Mutations at the interface of an antibody Fv and a DUF2087 protein

The starting design was an antibody Fv modelled against a DUF2087 domain-containing protein from Bacillota.

Target sequence: MKNKNLDAFYQKMPFHIHQIPRKQEPRYMILTLAAAQLPDQELSEQELNAILKPMYEDFVELRRYLVDYGLLTRSRDGSCYHVVCPDLN

Starting Fv: VH: QVQLVQSGAEVKKPGASVKVSCKASGYTFTDHNINWMRQAPGQGLEWMGWIVPDSGLTTYADKFQGRVTFTLDTSISTAYMELSRLRSDDTAVYYCARIFNGPRSRYIDKWGQGTLVTVSS VL: DVVMTQSPLSLPVTLGQPASISCRSSQSLLLIKGIYLLHWYLQKPGQSPQLLIYLASNRAWGVPDRFSGSGSGTDFTLKISRVEAEDVGVYYCMQNLGLTHTFGQGTKLEIK

Here is the predicted structure of the unmutated complex.
């Protein structure tokens, strides 16, 4: 595993993102760490938001990025979500 | 039936640009990302990047950063790839493809028919 | 980038005999709980690629059961139990776990 100067963007304990990176590779790495915090189960939007809120101030932006990068799937009507998380081991 | 239909073959001179279209049908266009790949004659497949139709977010392979632009017209379910400052080694068949996203899954399930771009010196 | 290495690159096979193609990745392709983001594609002569196997071991719809995929971690295998003439083409493994999506070099299967 490589943390390519990611330390400025987040803290590990408790997991919190200070800033989502502007460059695509470090951004994907931070988003992957966020996805790794999610339980492997179907979540309502309300349940998902409750988990995301402590991770990042703009948790709606975080949720959108997770979906956009394919780290989180969303049903067509937005009623449920499921993590598609890379193994960081 | 999911289909991706690409624009026809193009012949270009070095230094020009080319824009390839990819029209999707048979599914909700904004539900799945679009990949772009190319294949030079006699060579393997090379990933160029992807675009998210829902948000317009793009990711480009480093090799193409600064020369390639992905765009969309969601009203006609069409993605576009534009490659600028063409060189002879850009001669290839260009493919669009749909990325299927589902629970615990992410894979390319449909490819366009390909668009030959020939860059003649 | 995740480097994908296929072996062999050229595979002449006698009609009706089995064939096996190896794909190795430079890092684990594990998504979760035995799910690997490793996929196999066949490009028949003059055609665009088509999906054969997704998530290492699942046959795509319409793919004959003589095709099978297996493997884990960094080592994956595509097998054809009995090669038929229609199986001629170039086989690619592909990963999309990372930000960049990468293909193996391709394995050209021919009837000898």
């Amino acid at each position: 595993m490589k943390n390519k100067n990611l330390d400025a963007f987040y803290q590990k304990m408790p997991f919190h993102i200070h800033q989502i990176p502007r460059k695509q590779e470090p951004r994907y790495m931070i988003l992957t760490l966020a996805a790794a915090q999610l339980p492997d189960q179907e979540l309502s939007e309300q349940e998902l938001n409750a988990i995301l809120k402590p991770m990042y101030e703009d948790f709606v932006e975080l949720r959108r990025y997770l979906v956009d990068y394919g780290l989180l799937t969303r049903s067509r009507d937005g009623s449920c979500y499921h993590v598609v998380c890379p193994d960081l081991n | 039936q999911v289909q991706l239909v690409q624009s026809g073959a193009e012949v270009k001179k070095p230094g020009a640009s080319v824009k390839v279209s990819c029209k999707a049908s048979g599914y909700t266009f904004t539900d799945h990302n679009i990949n772009w790949m190319r294949q030079a004659p006699g060579q393997g497949l090379e990933w160029m990047g992807w675009i998210v139709p829902d948000s317009g977010l793009t990711t480009y392979a480093d090799k193409f950063q600064g020369r390639v632009t992905f765009t969309l017209d969601t009203s006609i379910s069409t993605a576009y790839m534009e490659l600028s400052r063409l060189r002879s080694d850009d001669t290839a068949v260009y493919y669009c493809a749909r990325i299927f996203n589902g629970p615990r899954s992410r894979y390319i399930d449909k490819w366009g028919q390909g668009t030959l771009v020939t860059v003649s010196s | 980038d995740v480097v994908m290495t296929q072996s062999p690159l050229s595979l002449p096979v006698t009609l009706g005999q089995p064939a096996s193609i190896s794909c190795r990745s430079s890092q684990s392709l594990l998504l979760i709980k035995g799910i690997y983001l490793l996929h196999w594609y066949l490009q028949k002569p003059g055609q665009s690629p088509q999906l054969l196997i997704y998530l290492a071991s699942n046959r795509a719809w319409g793919v004959p059961d003589r095709f099978s995929g297996s493997g884990s971690g960094t080592d994956f295998t595509l097998k054809i139990s009995r090669v038929e003439a229609e199986d001629v083409g170039v086989y690619y493994c592909m990963q999309n776990l990372g930000l960049t999506h990468t293909f193996g070099q391709g394995t050209k299967l021919e009837i000898k």

Antibody residues carry H: or L: for the heavy or light chain and are numbered sequentially along each; target residues have no prefix. The Fv rested H:Trp50, H:Val52, H:Leu57 and L:Leu99 on a helical patch comprising Gln24, Glu25, Tyr28, Tyr65, Asp68 and Tyr69, while CDR-H3 reached Asp40 and Gly70. All structures and binding changes here were computed, not measured. Each round mutated the reference, the best design so far, which was replaced only when a variant ranked higher.

1. The first round combined H:Ser55Gly, H:Arg104Asn and L:Gly98Phe. The serine had hydrogen-bonded to Asp68, the arginine had formed a salt bridge with Asp40, and the glycine had grazed Tyr28. Predicted binding was essentially unchanged, so the start remained the reference. The new residues made only glancing contacts, but H:Arg106 gained a hydrogen bond to Tyr28, perhaps offsetting the lost bonds.

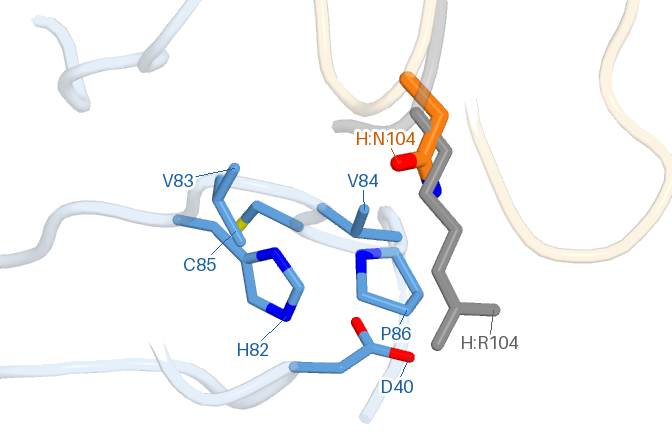
H:Arg104Asn, with the old side chain gray, the new one orange, and target residues including Asp40, Val83 and Val84 blue. These views use one predicted model apiece and draw its polar contacts as dashes; a bond that most other predictions lack is treated as absent in the text.

2. H:Leu57Asp and L:Leu99Asp replaced leucines that had packed, respectively, against Tyr65, Asp68 and Tyr69, and against Gln24, Glu25, Tyr28 and Tyr69. The predicted loss was large. No reliable pose emerged; plausibly, the short carboxylates gave up hydrophobic packing and were repelled by Asp68 and Glu25.

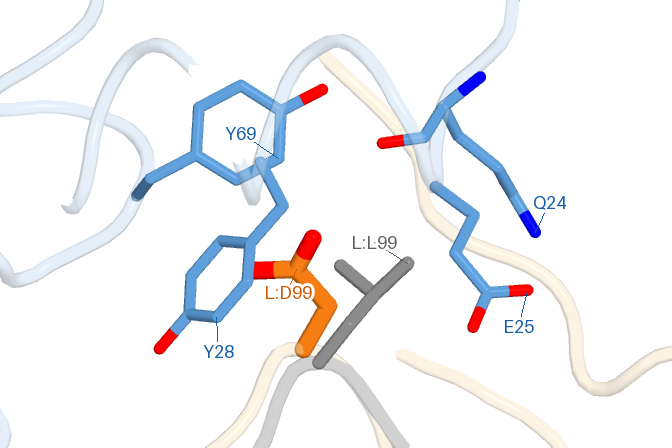
L:Leu99Asp laid onto the reference pose, beside Gln24, Glu25, Tyr28 and Tyr69.

3. H:Arg106Pro removed a side chain hydrogen-bonded to the Gly70 backbone, and L:Leu97Phe changed a residue whose backbone bonded to Tyr28. The variant ranked far lower and could not be placed with confidence. Proline cannot donate a hydrogen bond and may also have distorted CDR-H3, though its effect was not isolated.

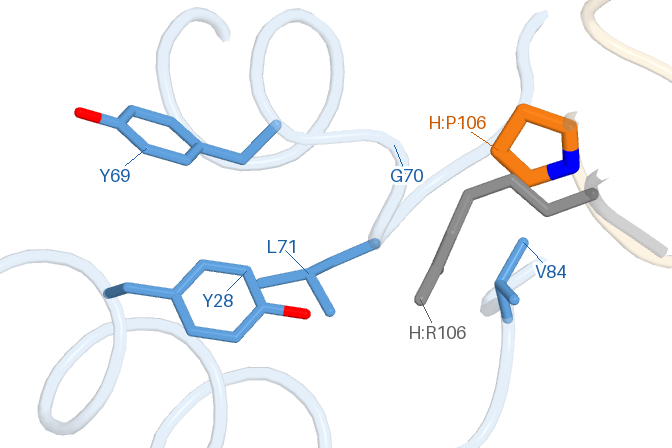
H:Arg106Pro near Tyr28, Tyr69 and Gly70.

4. Next came H:Asp31Trp, H:Leu57Glu and H:Ser105Ile. The aspartate had paired with Arg76, the leucine had covered part of the helical patch, and the serine had lacked a stable contact. The result was a predicted loss. The pose was uncertain, but an acid beside Asp68 was again a possible cause, as was losing the salt bridge.

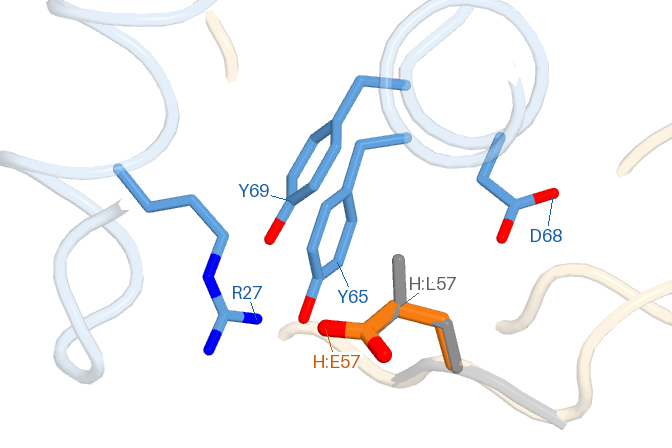
H:Leu57Glu superimposed on the reference pose, with Arg27, Tyr65, Asp68 and Tyr69.

5. H:Gly102Tyr, H:Arg104Lys and H:Arg106Pro altered CDR-H3 where it had brushed Thr73, paired with Asp40 and bonded to Gly70. This variant ranked lower, with no dependable pose. Since lysine kept the positive charge, the proline or the bulky tyrosine seemed the likelier cause.

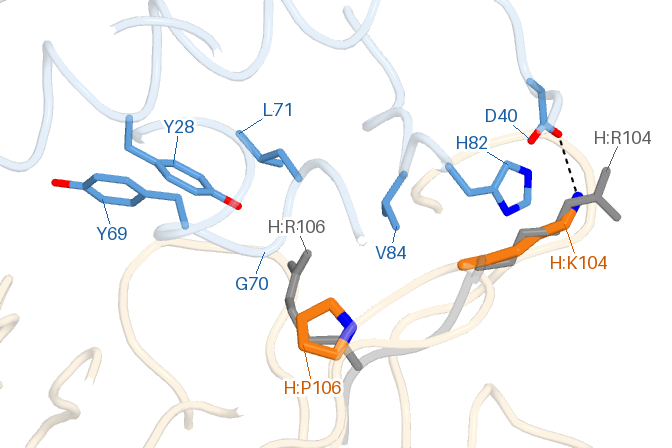
H:Arg104Lys and H:Arg106Pro with Asp40, Gly70 and His82.

6. H:Arg104His and L:Ile32Arg both lay near Asp40, which the old arginine had salt-bridged and the isoleucine had scarcely reached. The pair gave a predicted gain and became the reference. L:Arg32 took over the salt bridge, lay against Asp87 and bonded to the Cys85 backbone, while H:His104 hydrogen-bonded to Asp40 and His82. Engaging this region with both chains probably helped.

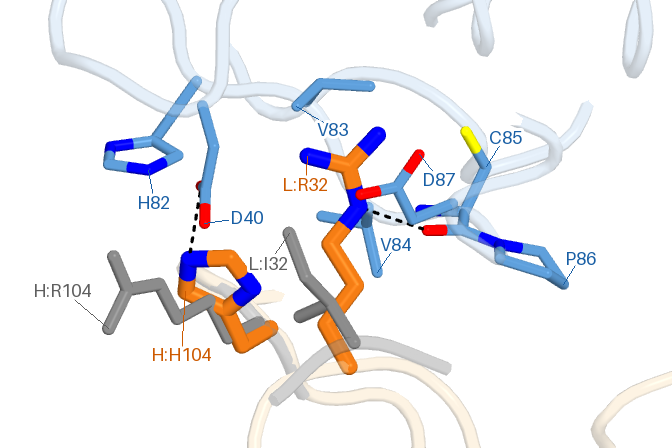
L:Ile32Arg and H:Arg104His with Asp40, His82, Cys85 and Asp87.

7. H:Pro103Trp replaced a proline that had only skimmed Thr73, and L:Arg32Asn removed the new partner of Asp40. The variant ranked higher, and both mutations were carried forward. The tryptophan spread across Glu42, Thr73 to Ser75, and Cys80 to His82, while L:Asn32 met Val84 and kept the Cys85 bond. Covering the target's strands with a broad ring may have outweighed losing the salt bridge and the hydrogen bonds of H:Asn33 and H:His104.

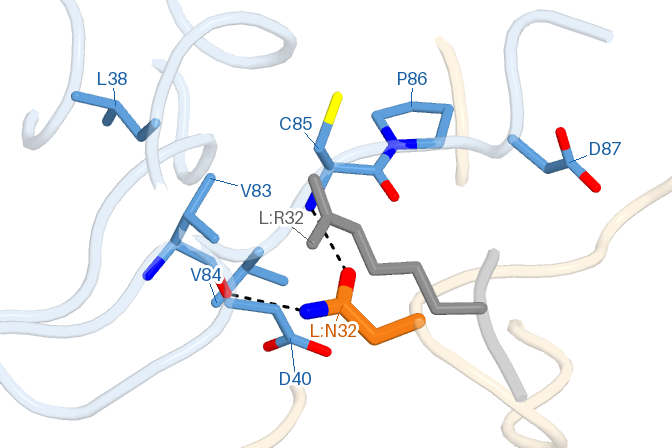
L:Arg32Asn among Asp40, Val84, Cys85 and Asp87.

8. H:His104Arg, L:Asn32Tyr and L:Leu37Phe followed. The histidine by now only brushed His82 and Val84, the asparagine contacted Val84 and Cys85, and the leucine had no consistent partner. A predicted gain made this variant the reference. H:Arg104 paired with Asp40 and hydrogen-bonded to His82, the Val83 backbone and, through its own backbone, Thr73. L:Tyr32 rested on Pro86 and L:Phe37 on Val84, so either the polar network or the aromatic cover on this nonpolar loop could have contributed.

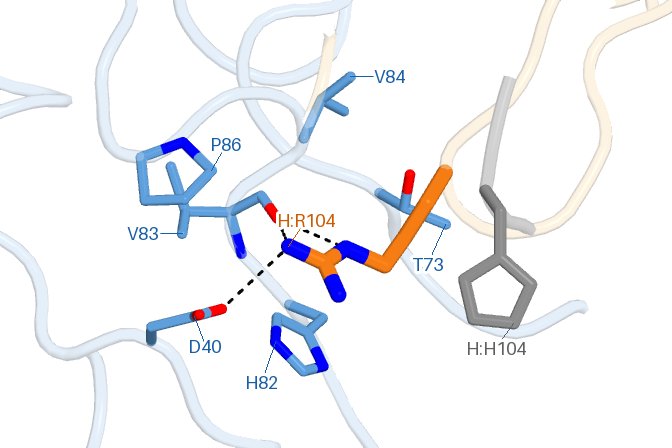
H:His104Arg with Asp40, Thr73, His82 and Val83.

9. H:Val52Ile, L:Leu31Val and L:Phe37Trp resized side chains that had touched Asp68, the Val84–Cys85 segment and Val84, respectively. The ranking held about level, and the round 8 design stayed the reference. In a shifted pose, the isoleucine added Tyr69 and the tryptophan added Gly70 and Thr73, but H:Ser55 and H:Leu57 lost their hold on Asp68. These changes may have cancelled out.

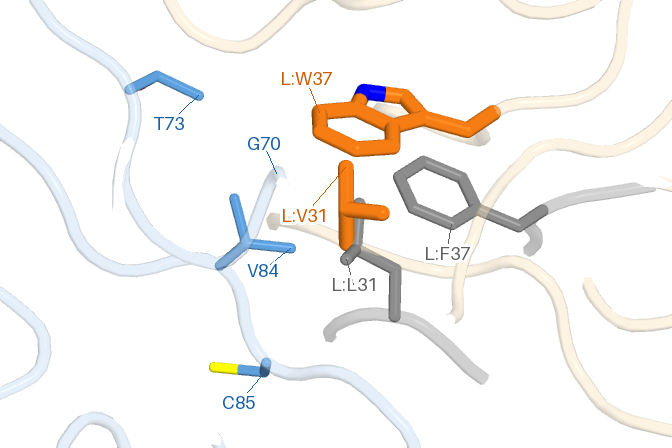
L:Phe37Trp and L:Leu31Val beside Gly70, Thr73, Val84 and Cys85.

10. H:Asn33Ser and H:Gly102Arg changed residues in marginal contact with Asp68 and Thr73, while L:Leu99Phe enlarged a leucine seated on the helical patch. A large predicted loss followed. The Fv shifted, the phenylalanine missed Tyr69, and H:Trp103 lost Thr73 and Ser75. Poor fit of the larger ring could have contributed, as could repulsion between H:Arg102 and nearby Arg76.

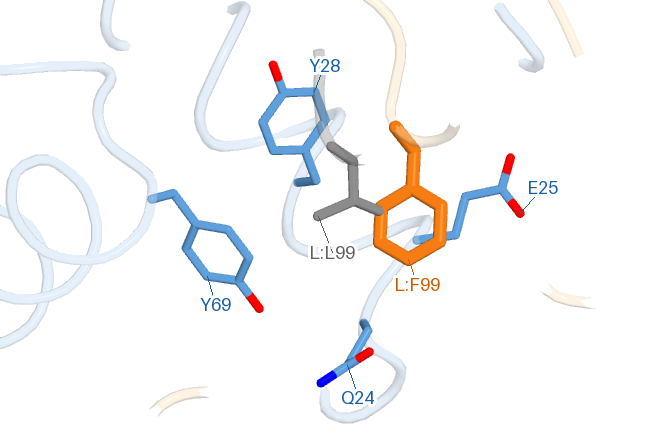
L:Leu99Phe with Gln24, Glu25, Tyr28 and Tyr69.

11. This round made H:Asp54Tyr, H:Arg104Thr and L:Leu97Phe. The aspartate had no stable contact, the arginine held its network around Asp40 and His82, and the leucine grazed Tyr28. The variant ranked far lower. With the pose shifted, the new rings met Arg74 and Pro86, but the threonine merely brushed Val84. Losing the arginine may have cost more than in round 1 because it had since become more extensively engaged.

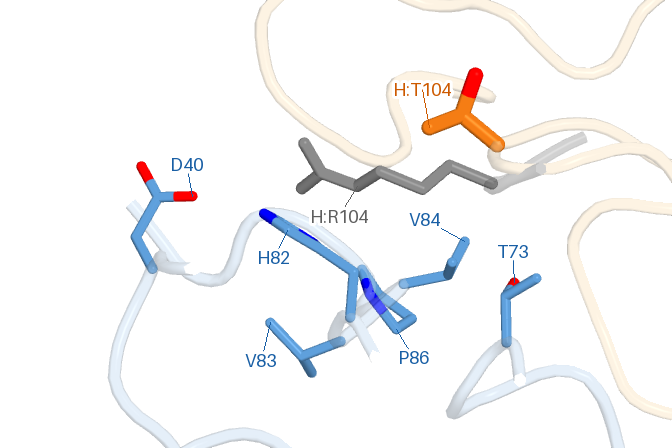
H:Arg104Thr near Asp40, Thr73, His82 and Val84.

12. H:Trp103Pro and H:Arg106Pro removed the ring lying across the strands and the side chain bonded to Gly70. Predicted binding fell sharply, and the Fv had no well-defined placement. Lost packing and a more constrained CDR-H3 backbone were both plausible reasons.

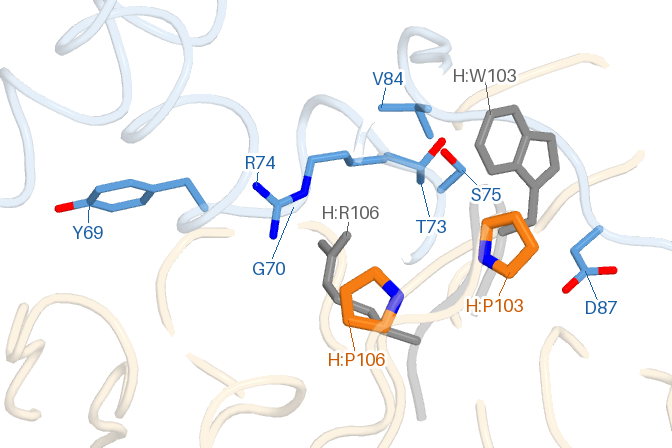
H:Trp103Pro and H:Arg106Pro with Gly70, Thr73, Arg74 and Ser75.

13. H:Trp103Pro was next combined with L:Asn96Thr and L:Leu97Phe. Whereas the tryptophan had covered the strands, the asparagine had no regular partner and the leucine only skimmed Tyr28. The predicted loss was large. The proline packed against His82 alone, and the shifted pose restored salt bridges from H:Asp31 to Arg76 and H:Asp54 to Arg74, which apparently could not make up for the ring.

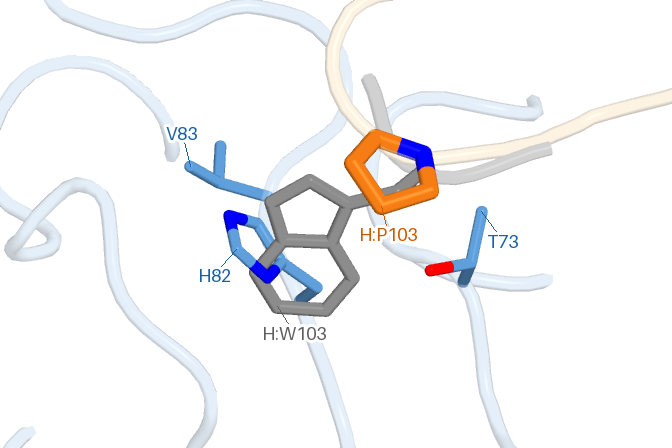
H:Trp103Pro beside Thr73, His82 and Val83, with the reference laid onto the variant's pose.

14. H:Asn33Leu, H:Leu57Ile and L:Leu30Gly came together. H:Leu57 had rested on Tyr65, Asp68 and Tyr69, while the others had lightly touched Asp68 and Cys85. This combination ranked far below the reference and adopted a different pose. The isoleucine missed Tyr65, and neither other new residue held a contact. Branching nearer the backbone may have suited the patch less well, but the local contacts hardly explained so large a drop.

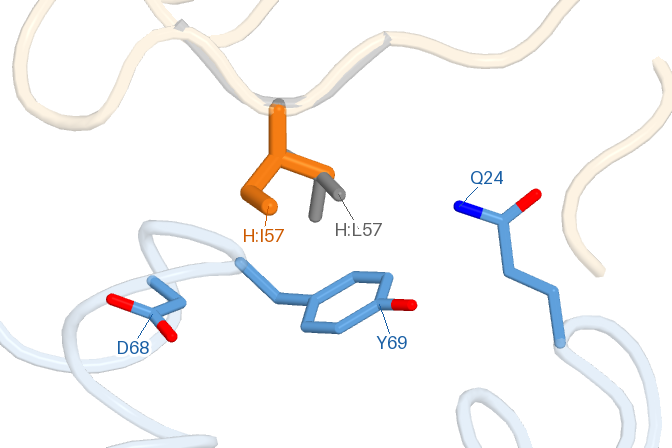
H:Leu57Ile near Gln24, Asp68 and Tyr69, with the reference overlaid on the variant's pose.

15. H:Asp31Ser, H:Ser55Asn and H:Trp103Pro changed a residue by then without a stable contact, a hydrogen-bond partner of Asp68, and the ring on the strands. The outcome was a large predicted loss. The asparagine kept the Asp68 bond, but the pose shifted, the proline reached only His82, and H:Arg104 lost its bonds to Thr73 and His82. The tryptophan may therefore also have helped position its neighbour.

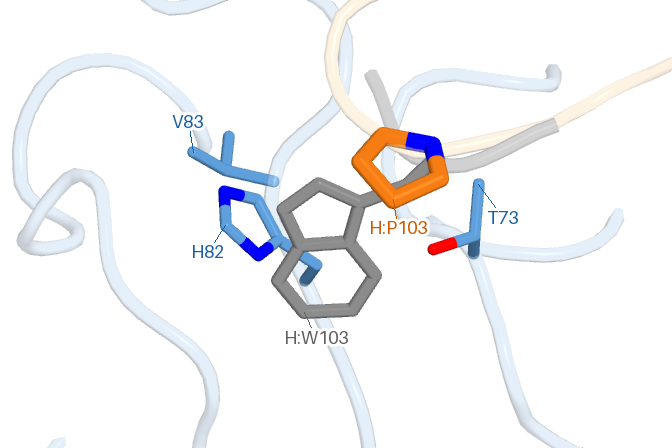
H:Trp103Pro with Thr73, His82 and Val83, the reference superimposed on the variant's pose.

16. H:Gly102Arg and L:Leu31Ala replaced a glycine grazing Thr73 and a leucine lying against Val84 and Cys85. The pair ranked far lower. Both new residues made only faint contacts, while H:Trp103 lost Thr73, H:Arg104 lost its Val83 bond and L:Tyr32 left Pro86. The alanine was probably too small to cover the target loop, and replacing the glycine may have disturbed CDR-H3.

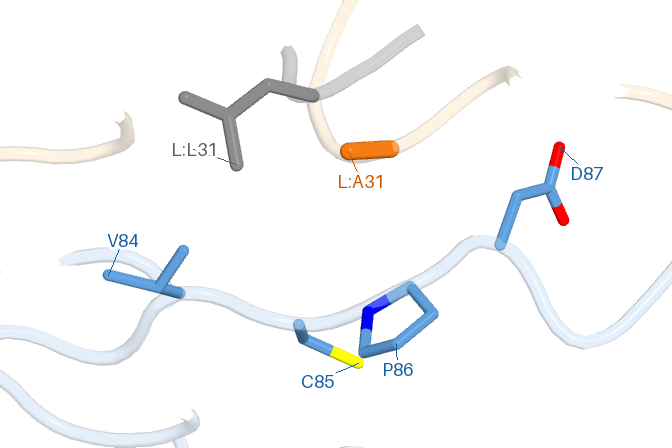
L:Leu31Ala alongside Val84, Cys85, Pro86 and Asp87.

17. H:Arg104Thr and H:Arg106Tyr exchanged the arginines that had engaged the Asp40 region and the Gly70 backbone. The predicted loss was large, and no trustworthy pose was found. Neither replacement offered arginine's long, charged hydrogen-bond donor, a likely reason, although their effects could not be separated.

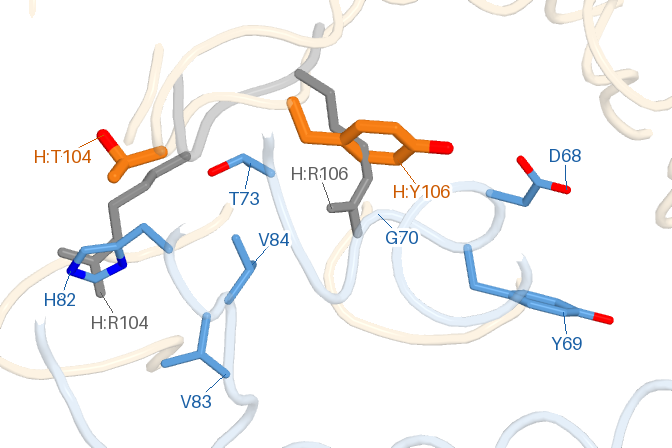
H:Arg104Thr and H:Arg106Tyr with Gly70, Thr73, His82 and Val83.

The best design overall was that of round 8, which ranked far higher than the start and had a confidently predicted interface. It differed from the start by H:Pro103Trp, L:Ile32Tyr and L:Leu37Phe.

Final Fv: VH: QVQLVQSGAEVKKPGASVKVSCKASGYTFTDHNINWMRQAPGQGLEWMGWIVPDSGLTTYADKFQGRVTFTLDTSISTAYMELSRLRSDDTAVYYCARIFNGWRSRYIDKWGQGTLVTVSS VL: DVVMTQSPLSLPVTLGQPASISCRSSQSLLLYKGIYFLHWYLQKPGQSPQLLIYLASNRAWGVPDRFSGSGSGTDFTLKISRVEAEDVGVYYCMQNLGLTHTFGQGTKLEIK

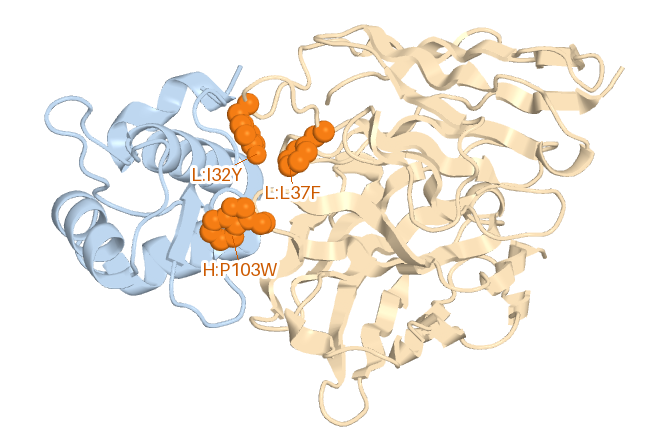
The whole final complex, with the target pale blue, the Fv pale orange, and side chains that differ from the start as orange spheres.

The predictions favored a binder spanning the target's strands, their adjoining loop and the helical patch, although no mutation was tested alone. On the strands, they favored a broad aromatic, H:Trp103, beside H:Arg104 reaching Asp40 and His82. On the loop from Val84 to Pro86, they favored hydrophobic and aromatic cover from L:Leu31, L:Tyr32 and L:Phe37. On the helical patch, they favored H:Leu57 and L:Leu99, supported by H:Trp50 and H:Val52, with H:Arg106 bonding to the nearby Gly70 backbone. Modest hydrophobic substitutions at H:Val52, L:Leu31 and L:Phe37 were tolerated together. The predictions disfavored combinations that made H:Leu57 or L:Leu99 acidic or differently shaped, put bulk at H:Gly102 or L:Leu97, shrank L:Leu31 to alanine, turned H:Arg104 into threonine, replaced H:Arg106, or returned H:Trp103 to proline.